Engineer: The target is the mitochondrial pentatricopeptide repeat-containing protein at1g62670 from Phtheirospermum japonicum, or possibly one domain of it.
Target sequence: MFKEGLCELDVVTYGIVIDGLCKAGNVAVAIELLRVMEKRRSCKPDTHIYSMVIDGLCKDRMIDSALKLFDEMSEKDIVPNVVTYSALICGLCNLSRWGEVKMLLEKMIDYKS
Starting antibody Fv, heavy chain then light chain: VH: EVHLQQSGPELVKPGASVKMSCKTSGYSSTRYAIHWMKQSHGKSLEWIGGIDVGKLEVTYNQKFKVRATLTVGRSSSTAYMDLRSLTSEDSAVYYCVRVHHGITPILTVWGAGTTVTVSS VL: DIVLTQSPGSLTVSLGQRATISCRASESLIENDLNLLHWYQQKPGQSPKLLIYRAYFLNFGIPARFNGSGSGTDFALTINPVEADDVATYFCQQNLRNLWTFGGGTKLEIK

Backbone model:
């Protein structure tokens, strides 16, 4: 008997917890949970989970950690979306890191499709 | 975690060739390049060239272009450098460096180096 | 080829003092508002370790006593305060147009 829904339920559950942790300012714990998810063979983090953690890091002004996670998405063939790019661009603008803003805008235009 | 494993030390005669390897472990996409560096004892680093694994495009330092060949075996995740017509000036540690095609260089990984000794 | 000229070649400081290492490029290293100048630390028998990327930004896990400054053609690495663990050789590196060159290195020693 094969249960395809178990992986999706686990992802949704992790997503609810990670979202709550980020909103409560516990981004470090959210990252630990993301790493737990990555170890699970049947249930990998998706674009939504990465975006929530990236947004939390940007709001905590931990922009280099957020950029690291963004690059990890590419490494794992997880496609960023407009929410991902918006979070990073906002965080970089707040720190006046305009060169990285330009790089992200170029990537966003290339991924517009 | 991504790691680079470089081939073991080489002792060769002048005029010989050497082929070094650099294996990526900890699976990843092909969105990276492998760069090769030479460091003679007590000296700085010299860039030999780089190979884009996804596009299979190679860029050489002109100093090395005649004598160096960079290749990659994508199924084995192994990059190779063939260095020809060795002289005593080629005795050095040779590093491979994996550069992810990303926004930052944070994910860059260095190999431990391959020591090449060219004996007289 | 872009030449990176580091000075001094060696530097001796007391523990707790400031060390400053300069790197001058033969042409501007700015591409798309990014300074493509990076700083590495290398201890004997080890691979180089990235300290600072794009002139200013600390790599993950690097202490805040390391600081990068400069733009265009003139850059500096400052270590303040210098600790015993900082004994190493320091290199600047550029990758403008995907062509890499390194500075000659600066050996840092403690009195």
Structures and verdicts on binding alike are computed, the second judged from the first, and nothing here is measured. Residues are numbered sequentially along each chain. Take light-chain F57D first, in CDR-L2. Does it make this binder stickier to the target?

Analyst: No, it is predicted to be much less sticky. In the starting design, light-chain Phe57 lies against the target's Arg97, a loop residue. With Asp57 the prediction no longer settles on a reliable placement for the antibody. Asp could in principle attract Arg97, so a likely reason is the loss of the large nonpolar ring. The starting design remains the current lead.

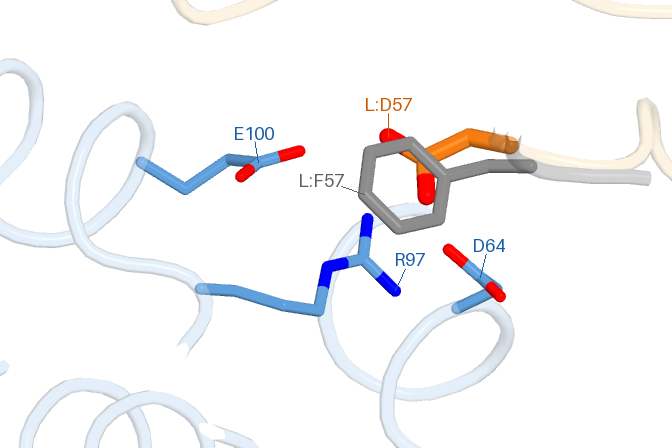
Light-chain F57D laid onto the earlier design's pose, with the old side chain in gray, the new one in orange and target residues Asp64, Arg97 and Glu100 in blue. In every panel, a dashed line is a polar contact in that particular model; the discussion ignores those that don't recur across predictions.

Engineer: Next is heavy-chain S28F, in CDR-H1. Is it tolerated without loss of affinity?

Analyst: No, a large loss of affinity is predicted. Heavy-chain Ser28 makes only slight contact with the target's Glu75, so little is given up directly. Yet the Phe28 mutant has no dependable predicted pose. Perhaps a bulky aromatic ring is too large for a spot that held a small serine. The starting design stays the current lead.

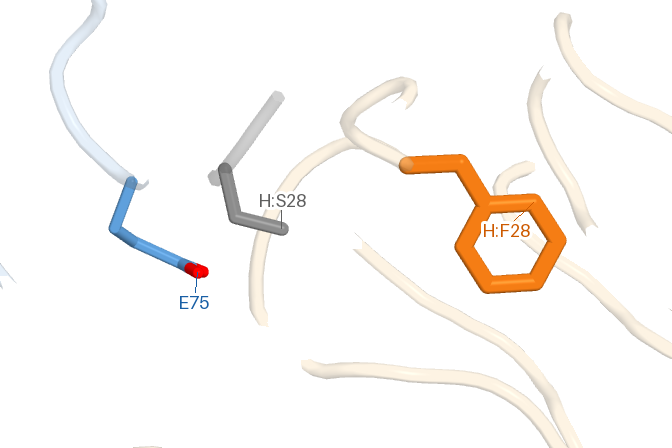
Heavy-chain S28F laid onto the earlier design's pose, with target residue Glu75.

Engineer: Now three substitutions together: heavy-chain S29L/R31V in CDR-H1 and light-chain F57L in CDR-L2. How would binding shift if the binder took them on?

Analyst: It would likely weaken, and by a lot. In the current lead, heavy-chain Ser29 shares a backbone-to-backbone hydrogen bond with target Glu75, heavy-chain Arg31 forms a salt bridge with target Asp77, and light-chain Phe57 packs against target Arg97. None of these can be counted on in the mutant, whose predicted placement is unreliable. Val31 has no charge to offer Asp77, which may contribute, but the trial cannot divide the blame among the three. None is carried forward.

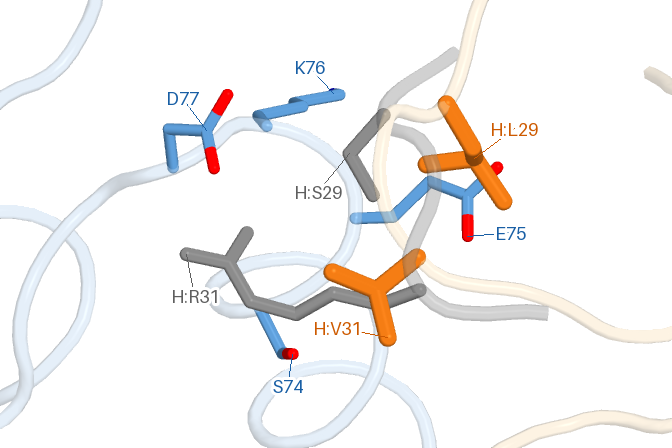
Heavy-chain S29L/R31V laid onto the earlier design's pose, with target residues Ser74, Glu75, Lys76 and Asp77.

Engineer: What about heavy-chain S29R by itself? Does it make the binder stickier?

Analyst: No, much less sticky, according to the prediction. On charge alone, an arginine near the target's acidic Glu75 and Asp77 looks attractive. Even so, the modelled complex loses its well-defined pose, and with it any assurance that the backbone hydrogen bond between position 29 and Glu75 survives. The much larger side chain may not fit where serine did. The current lead is unchanged.

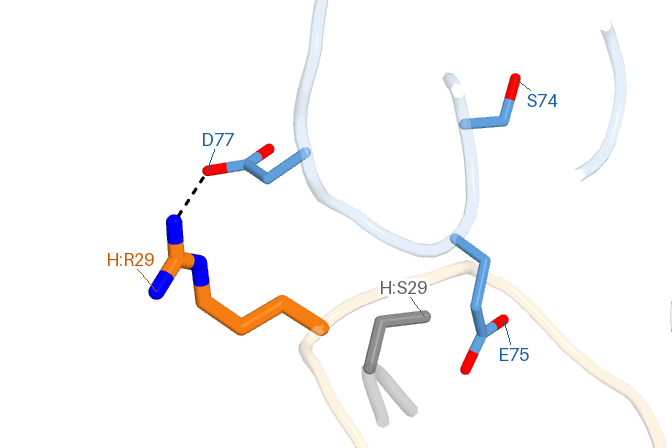
Heavy-chain S29R, with target residues Ser74, Glu75 and Asp77.

Engineer: Consider heavy-chain L56G, in CDR-H2. Is it tolerated without loss of affinity?

Analyst: No, affinity is predicted to drop sharply. Heavy-chain Leu56 has no steady contact with the target, so there is no interaction to point to as the one lost. The Gly56 mutant nevertheless fails to give a trustworthy pose. The contacts don't explain this. Glycine does make a backbone more flexible, which might matter to the loop, but that is only a possibility. Leu56 is kept for now.

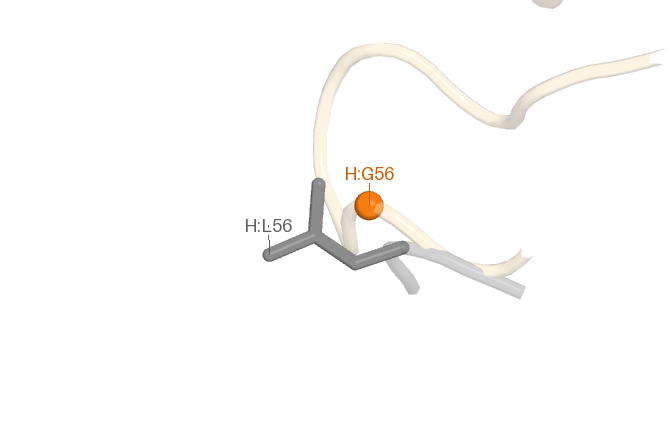
Heavy-chain L56G laid onto the earlier design's pose, with no target residue close enough to be drawn.

Engineer: Turn to light-chain D33R, in CDR-L1. How would binding shift?

Analyst: It would likely weaken, and severely. Light-chain Asp33 forms a salt bridge with the target's Lys102 in the current lead. Arg33 reverses the charge, setting positive against positive, and no convincing placement is predicted. Repulsion from Lys102 is the natural inference. Asp33 stays.

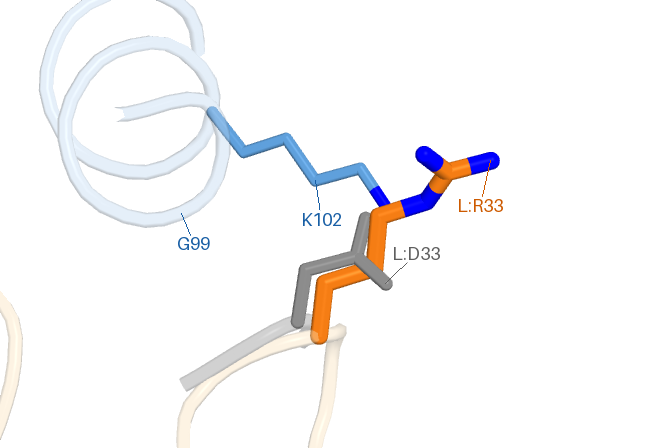
Light-chain D33R laid onto the earlier design's pose, with target residues Gly99 and Lys102.

Engineer: A gentler change at the same position, then: light-chain D33T. Does that make the binder stickier?

Analyst: No, it too is predicted to be far less sticky. Threonine is polar and not very different in size from aspartate, but it is uncharged, so it cannot keep the salt bridge with target Lys102. The pose again becomes uncertain. Taken with D33R, this suggests that the negative charge itself matters here, beyond the mere absence of a positive one. The current lead still has Asp33.

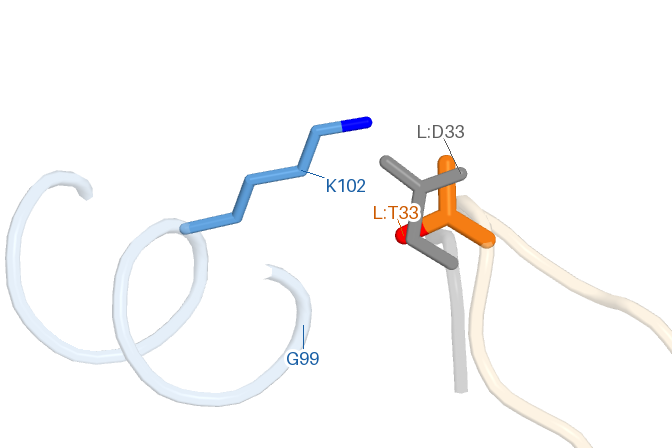
Light-chain D33T laid onto the earlier design's pose, with target residues Gly99 and Lys102.

Engineer: Back to CDR-L2 with light-chain F57Q. Is it tolerated without loss of affinity?

Analyst: No, affinity is predicted to fall, though less drastically than with F57D. Phe57 again gives up its packing against target Arg97, and the Gln57 mutant has no firm predicted pose. Glutamine is polar but uncharged, so the shared feature of the two failures is the replacement of a nonpolar ring with a polar chain. Phe57 remains in the current lead.

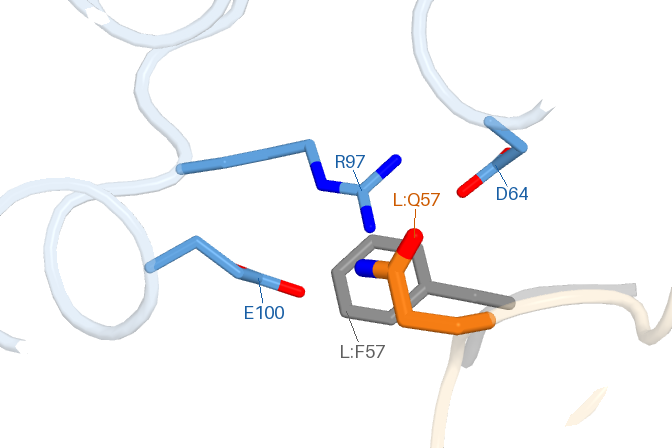
Light-chain F57Q laid onto the earlier design's pose, with target residues Asp64, Arg97 and Glu100.

Engineer: Heavy-chain I106T is next, in CDR-H3. How would binding shift?

Analyst: It would probably strengthen. Heavy-chain Ile106 packs against the target's Lys68, while Thr106 makes only marginal contact with it, so the gain doesn't come from more contact at this position. One plausible reason is that a smaller, polar side chain is more at ease beside a charged lysine than a greasy one. The I106T mutant becomes the current lead.

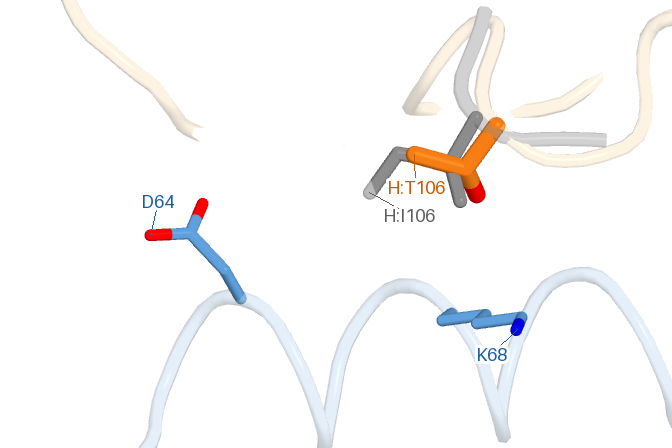
Heavy-chain I106T, with target residues Asp64 and Lys68.

Engineer: On that new lead, try light-chain R54K in CDR-L2. Does it make the binder stickier?

Analyst: No, the prediction is much less sticky. Light-chain Arg54 forms a salt bridge with target Glu100 and also rests against target Met103. Lysine keeps the positive charge, yet the mutant loses its reliable pose. So charge alone does not appear to be enough for this substitution to work, though the contacts don't show what is missing. The lead keeps Arg54.

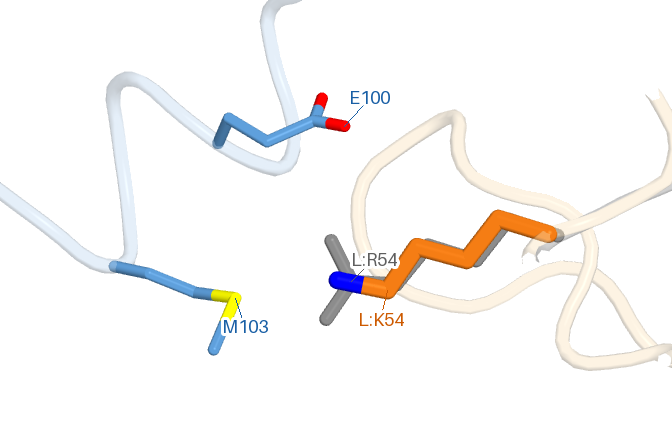
Light-chain R54K laid onto the earlier design's pose, with target residues Glu100 and Met103.

Engineer: Heavy-chain H100F, in CDR-H3: is it tolerated without loss of affinity?

Analyst: Yes, and affinity is even predicted to improve. In the current lead, His100 packs on target Asp71, Ser74 and Glu75, and hydrogen-bonds to the side chains of Ser74 and Glu75 and to the backbone of Asp71. Phe100 gives up all the hydrogen bonds but keeps the packing on the same three residues. Elsewhere, heavy-chain Thr106 now packs on target Lys68. Aromatic packing may count for more here than those hydrogen bonds. H100F joins I106T in the current lead.

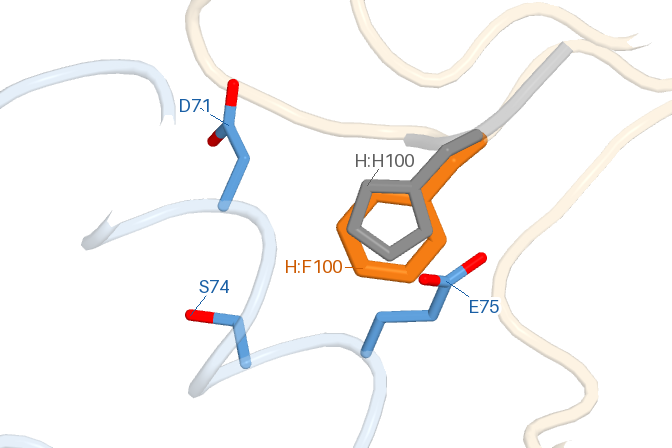
Heavy-chain H100F, with target residues Asp71, Ser74 and Glu75.

Engineer: Another set of three: heavy-chain Y27F in CDR-H1 with light-chain R54Y/F57Y in CDR-L2. How would binding shift?

Analyst: It would probably not shift. Heavy-chain Phe27 packs on target Lys76 just as Tyr27 does. Light-chain Tyr54 swaps a salt bridge with target Glu100 for packing against it, and light-chain Tyr57 keeps its contact with target Arg97 but drops the one with Asp64. Heavy-chain Thr106 also loses its packing on Lys68. Gains and losses may cancel, but the separate effects are hidden. With no predicted advantage, none of the three is carried forward.

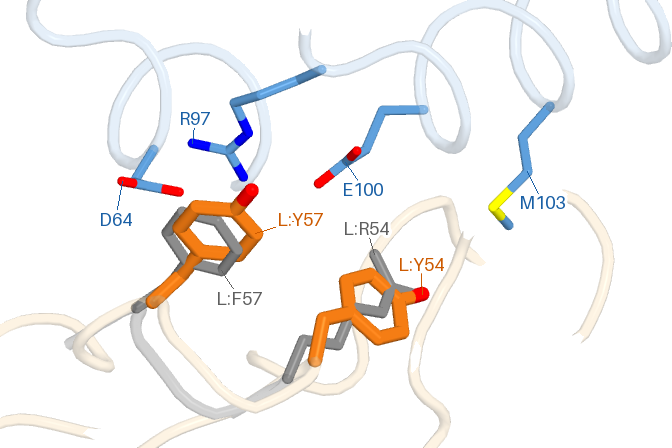
Light-chain R54Y/F57Y, with target residues Asp64, Arg97, Glu100 and Met103.

Engineer: Now heavy-chain G102E, in CDR-H3. Does it make the binder stickier?

Analyst: No, it is predicted to be far less sticky. Heavy-chain Gly102 sits close to target Asp71, Met103 and Lys107, only grazing them. Glu102 could be drawn to Lys107, but it also brings a negative charge and extra bulk near the acidic Asp71, a probable source of trouble. The model gives no secure pose. Gly102 stays in the current lead.

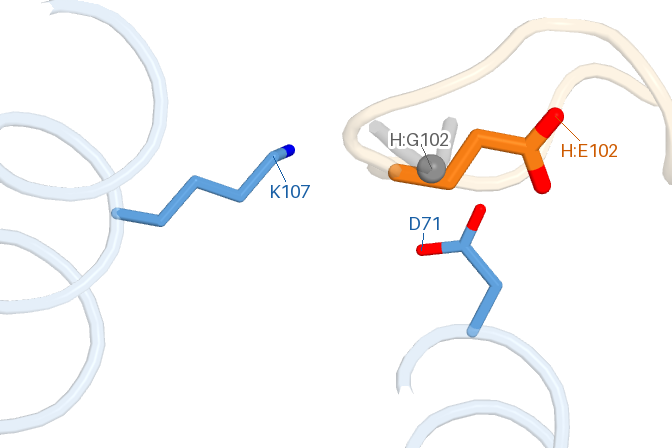
Heavy-chain G102E, with target residues Asp71 and Lys107.

Engineer: Light-chain L34M, in CDR-L1: is it tolerated without loss of affinity?

Analyst: Yes, and a gain in affinity is predicted. Leu34 packs on target Gly99 in the current lead; Met34 packs on both Gly99 and Met103. The longer nonpolar side chain probably helps by covering more of this nonpolar patch. Heavy-chain Tyr27 loses its packing on target Lys76, evidently without cancelling the benefit. L34M is added to the current lead.

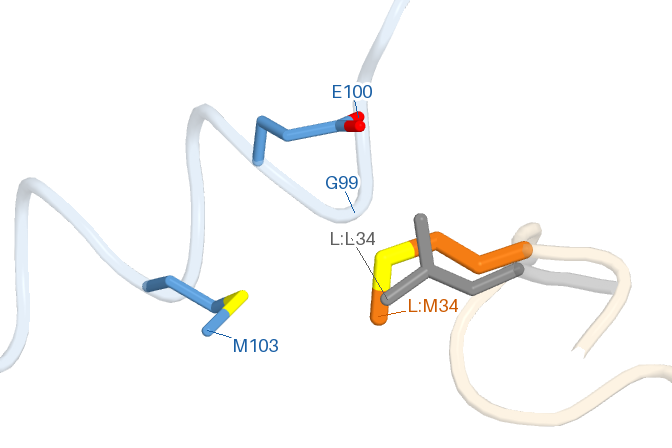
Light-chain L34M, with target residues Gly99, Glu100 and Met103.

Engineer: Heavy-chain G102D puts a shorter acid where G102E put a longer one. How would binding shift?

Analyst: It would likely weaken, again by a large margin. The setting is the same, with Gly102 lightly touching target Asp71, Met103 and Lys107, and the mutant again lacks a believable pose. Shortening the acid brings no rescue, which fits the idea that negative charge beside Asp71, or any bulk at all, is unwelcome. Glycine is retained.

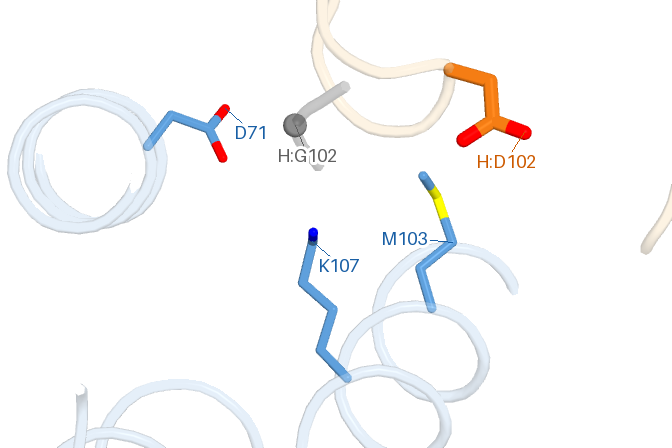
Heavy-chain G102D laid onto the earlier design's pose, with target residues Asp71, Met103 and Lys107.

Engineer: Three more at once: heavy-chain L56G in CDR-H2, with light-chain N32W in CDR-L1 and F57I in CDR-L2. Does the set make the binder stickier?

Analyst: Yes, stickier, by prediction. Light-chain Trp32 replaces a hydrogen bond to target Lys102 with packing on Gly99 and Lys102. Light-chain Ile57 keeps contact with target Asp64 but leaves Arg97. Light-chain Asp33 gains hydrogen bonds to the backbone of target Trp98 and Gly99, while light-chain Tyr53 loses one to Asp64. Heavy-chain position 56 touches nothing steadily before or after. The broad aromatic surface of Trp32 may help, but the credit belongs to the set. L56G failed alone in the starting design, so its effect seems to depend on context. All three enter the current lead.

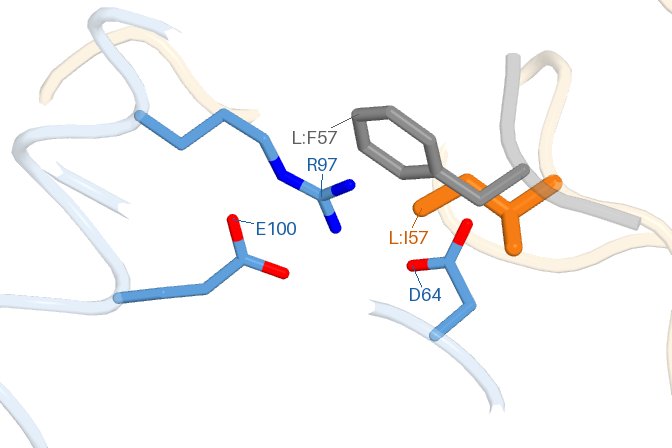
Light-chain F57I, with target residues Asp64, Arg97 and Glu100.

Engineer: And light-chain N35E, in CDR-L1. Is it tolerated without loss of affinity?

Analyst: Yes, tolerated, with affinity predicted to be about unchanged. Neither Asn35 nor Glu35 has a steady contact with the target, so a small effect is unsurprising. Without a predicted gain, N35E is not adopted, and the current lead stands.

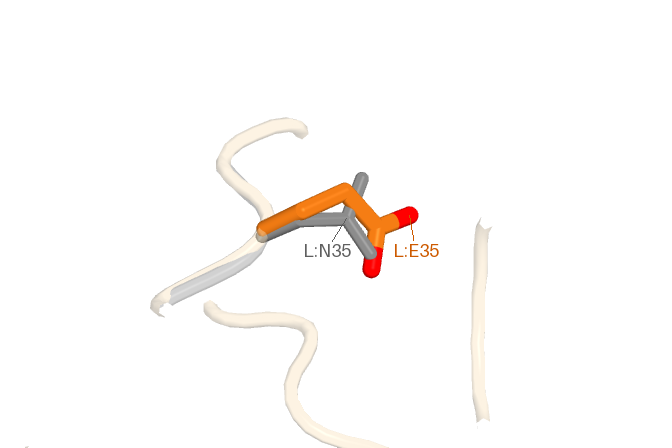
Light-chain N35E, with no target residue close enough to be drawn.

Engineer: Which design is the best overall, then?

Analyst: The lead carrying heavy-chain L56G/H100F/I106T and light-chain N32W/L34M/F57I. It is predicted to bind far better than the starting design, with a confident modelled interface.
Final design, heavy chain then light chain: VH: EVHLQQSGPELVKPGASVKMSCKTSGYSSTRYAIHWMKQSHGKSLEWIGGIDVGKGEVTYNQKFKVRATLTVGRSSSTAYMDLRSLTSEDSAVYYCVRVFHGITPTLTVWGAGTTVTVSS VL: DIVLTQSPGSLTVSLGQRATISCRASESLIEWDMNLLHWYQQKPGQSPKLLIYRAYILNFGIPARFNGSGSGTDFALTINPVEADDVATYFCQQNLRNLWTFGGGTKLEIK

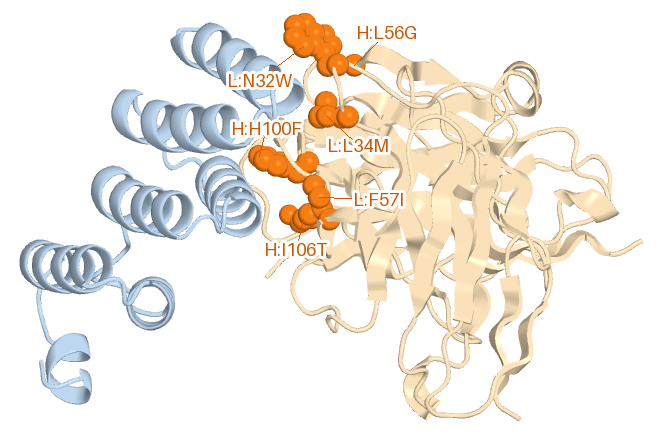
The whole final complex, with the target in pale blue, the binder in pale orange and the side chains that differ from the start as orange spheres.

Engineer: What does this target want from a binder?

Analyst: The predictions favor charges matched to a mostly helical, highly charged surface, with nonpolar contacts between them. On the heavy chain, Arg31 and Arg98 pair with target Asp77 and Glu75. Ile103 fills the nonpolar area around target Leu67, Phe70 and Met103, and the backbones of Ile103 and Thr104 hydrogen-bond to Asp71. Position 100 favors an aromatic ring, and position 106 a small polar side chain over isoleucine. Position 102 should stay glycine rather than take an acid, and positions 28 and 29 are best left small, since the bulkier replacements tried there fail.

On the light chain, position 33 needs its aspartate: both replacements fail, whether its partner is Lys102 or, in the final design, the backbone of Trp98 and Gly99. Position 34 favors a long nonpolar side chain such as methionine. Position 54 is best kept as arginine; lysine fails, while tyrosine holds level only alongside other changes. Position 57 disfavors Asp and Gln; Ile and Tyr appear in sets that hold or gain, and Leu in one that fails, so a nonpolar or aromatic residue is a reasonable but unproven choice. Trp32 is promising, though never tested alone. Heavy-chain position 56 is a caution: a residue without target contacts can still matter, and the same substitution can fare differently in a different background.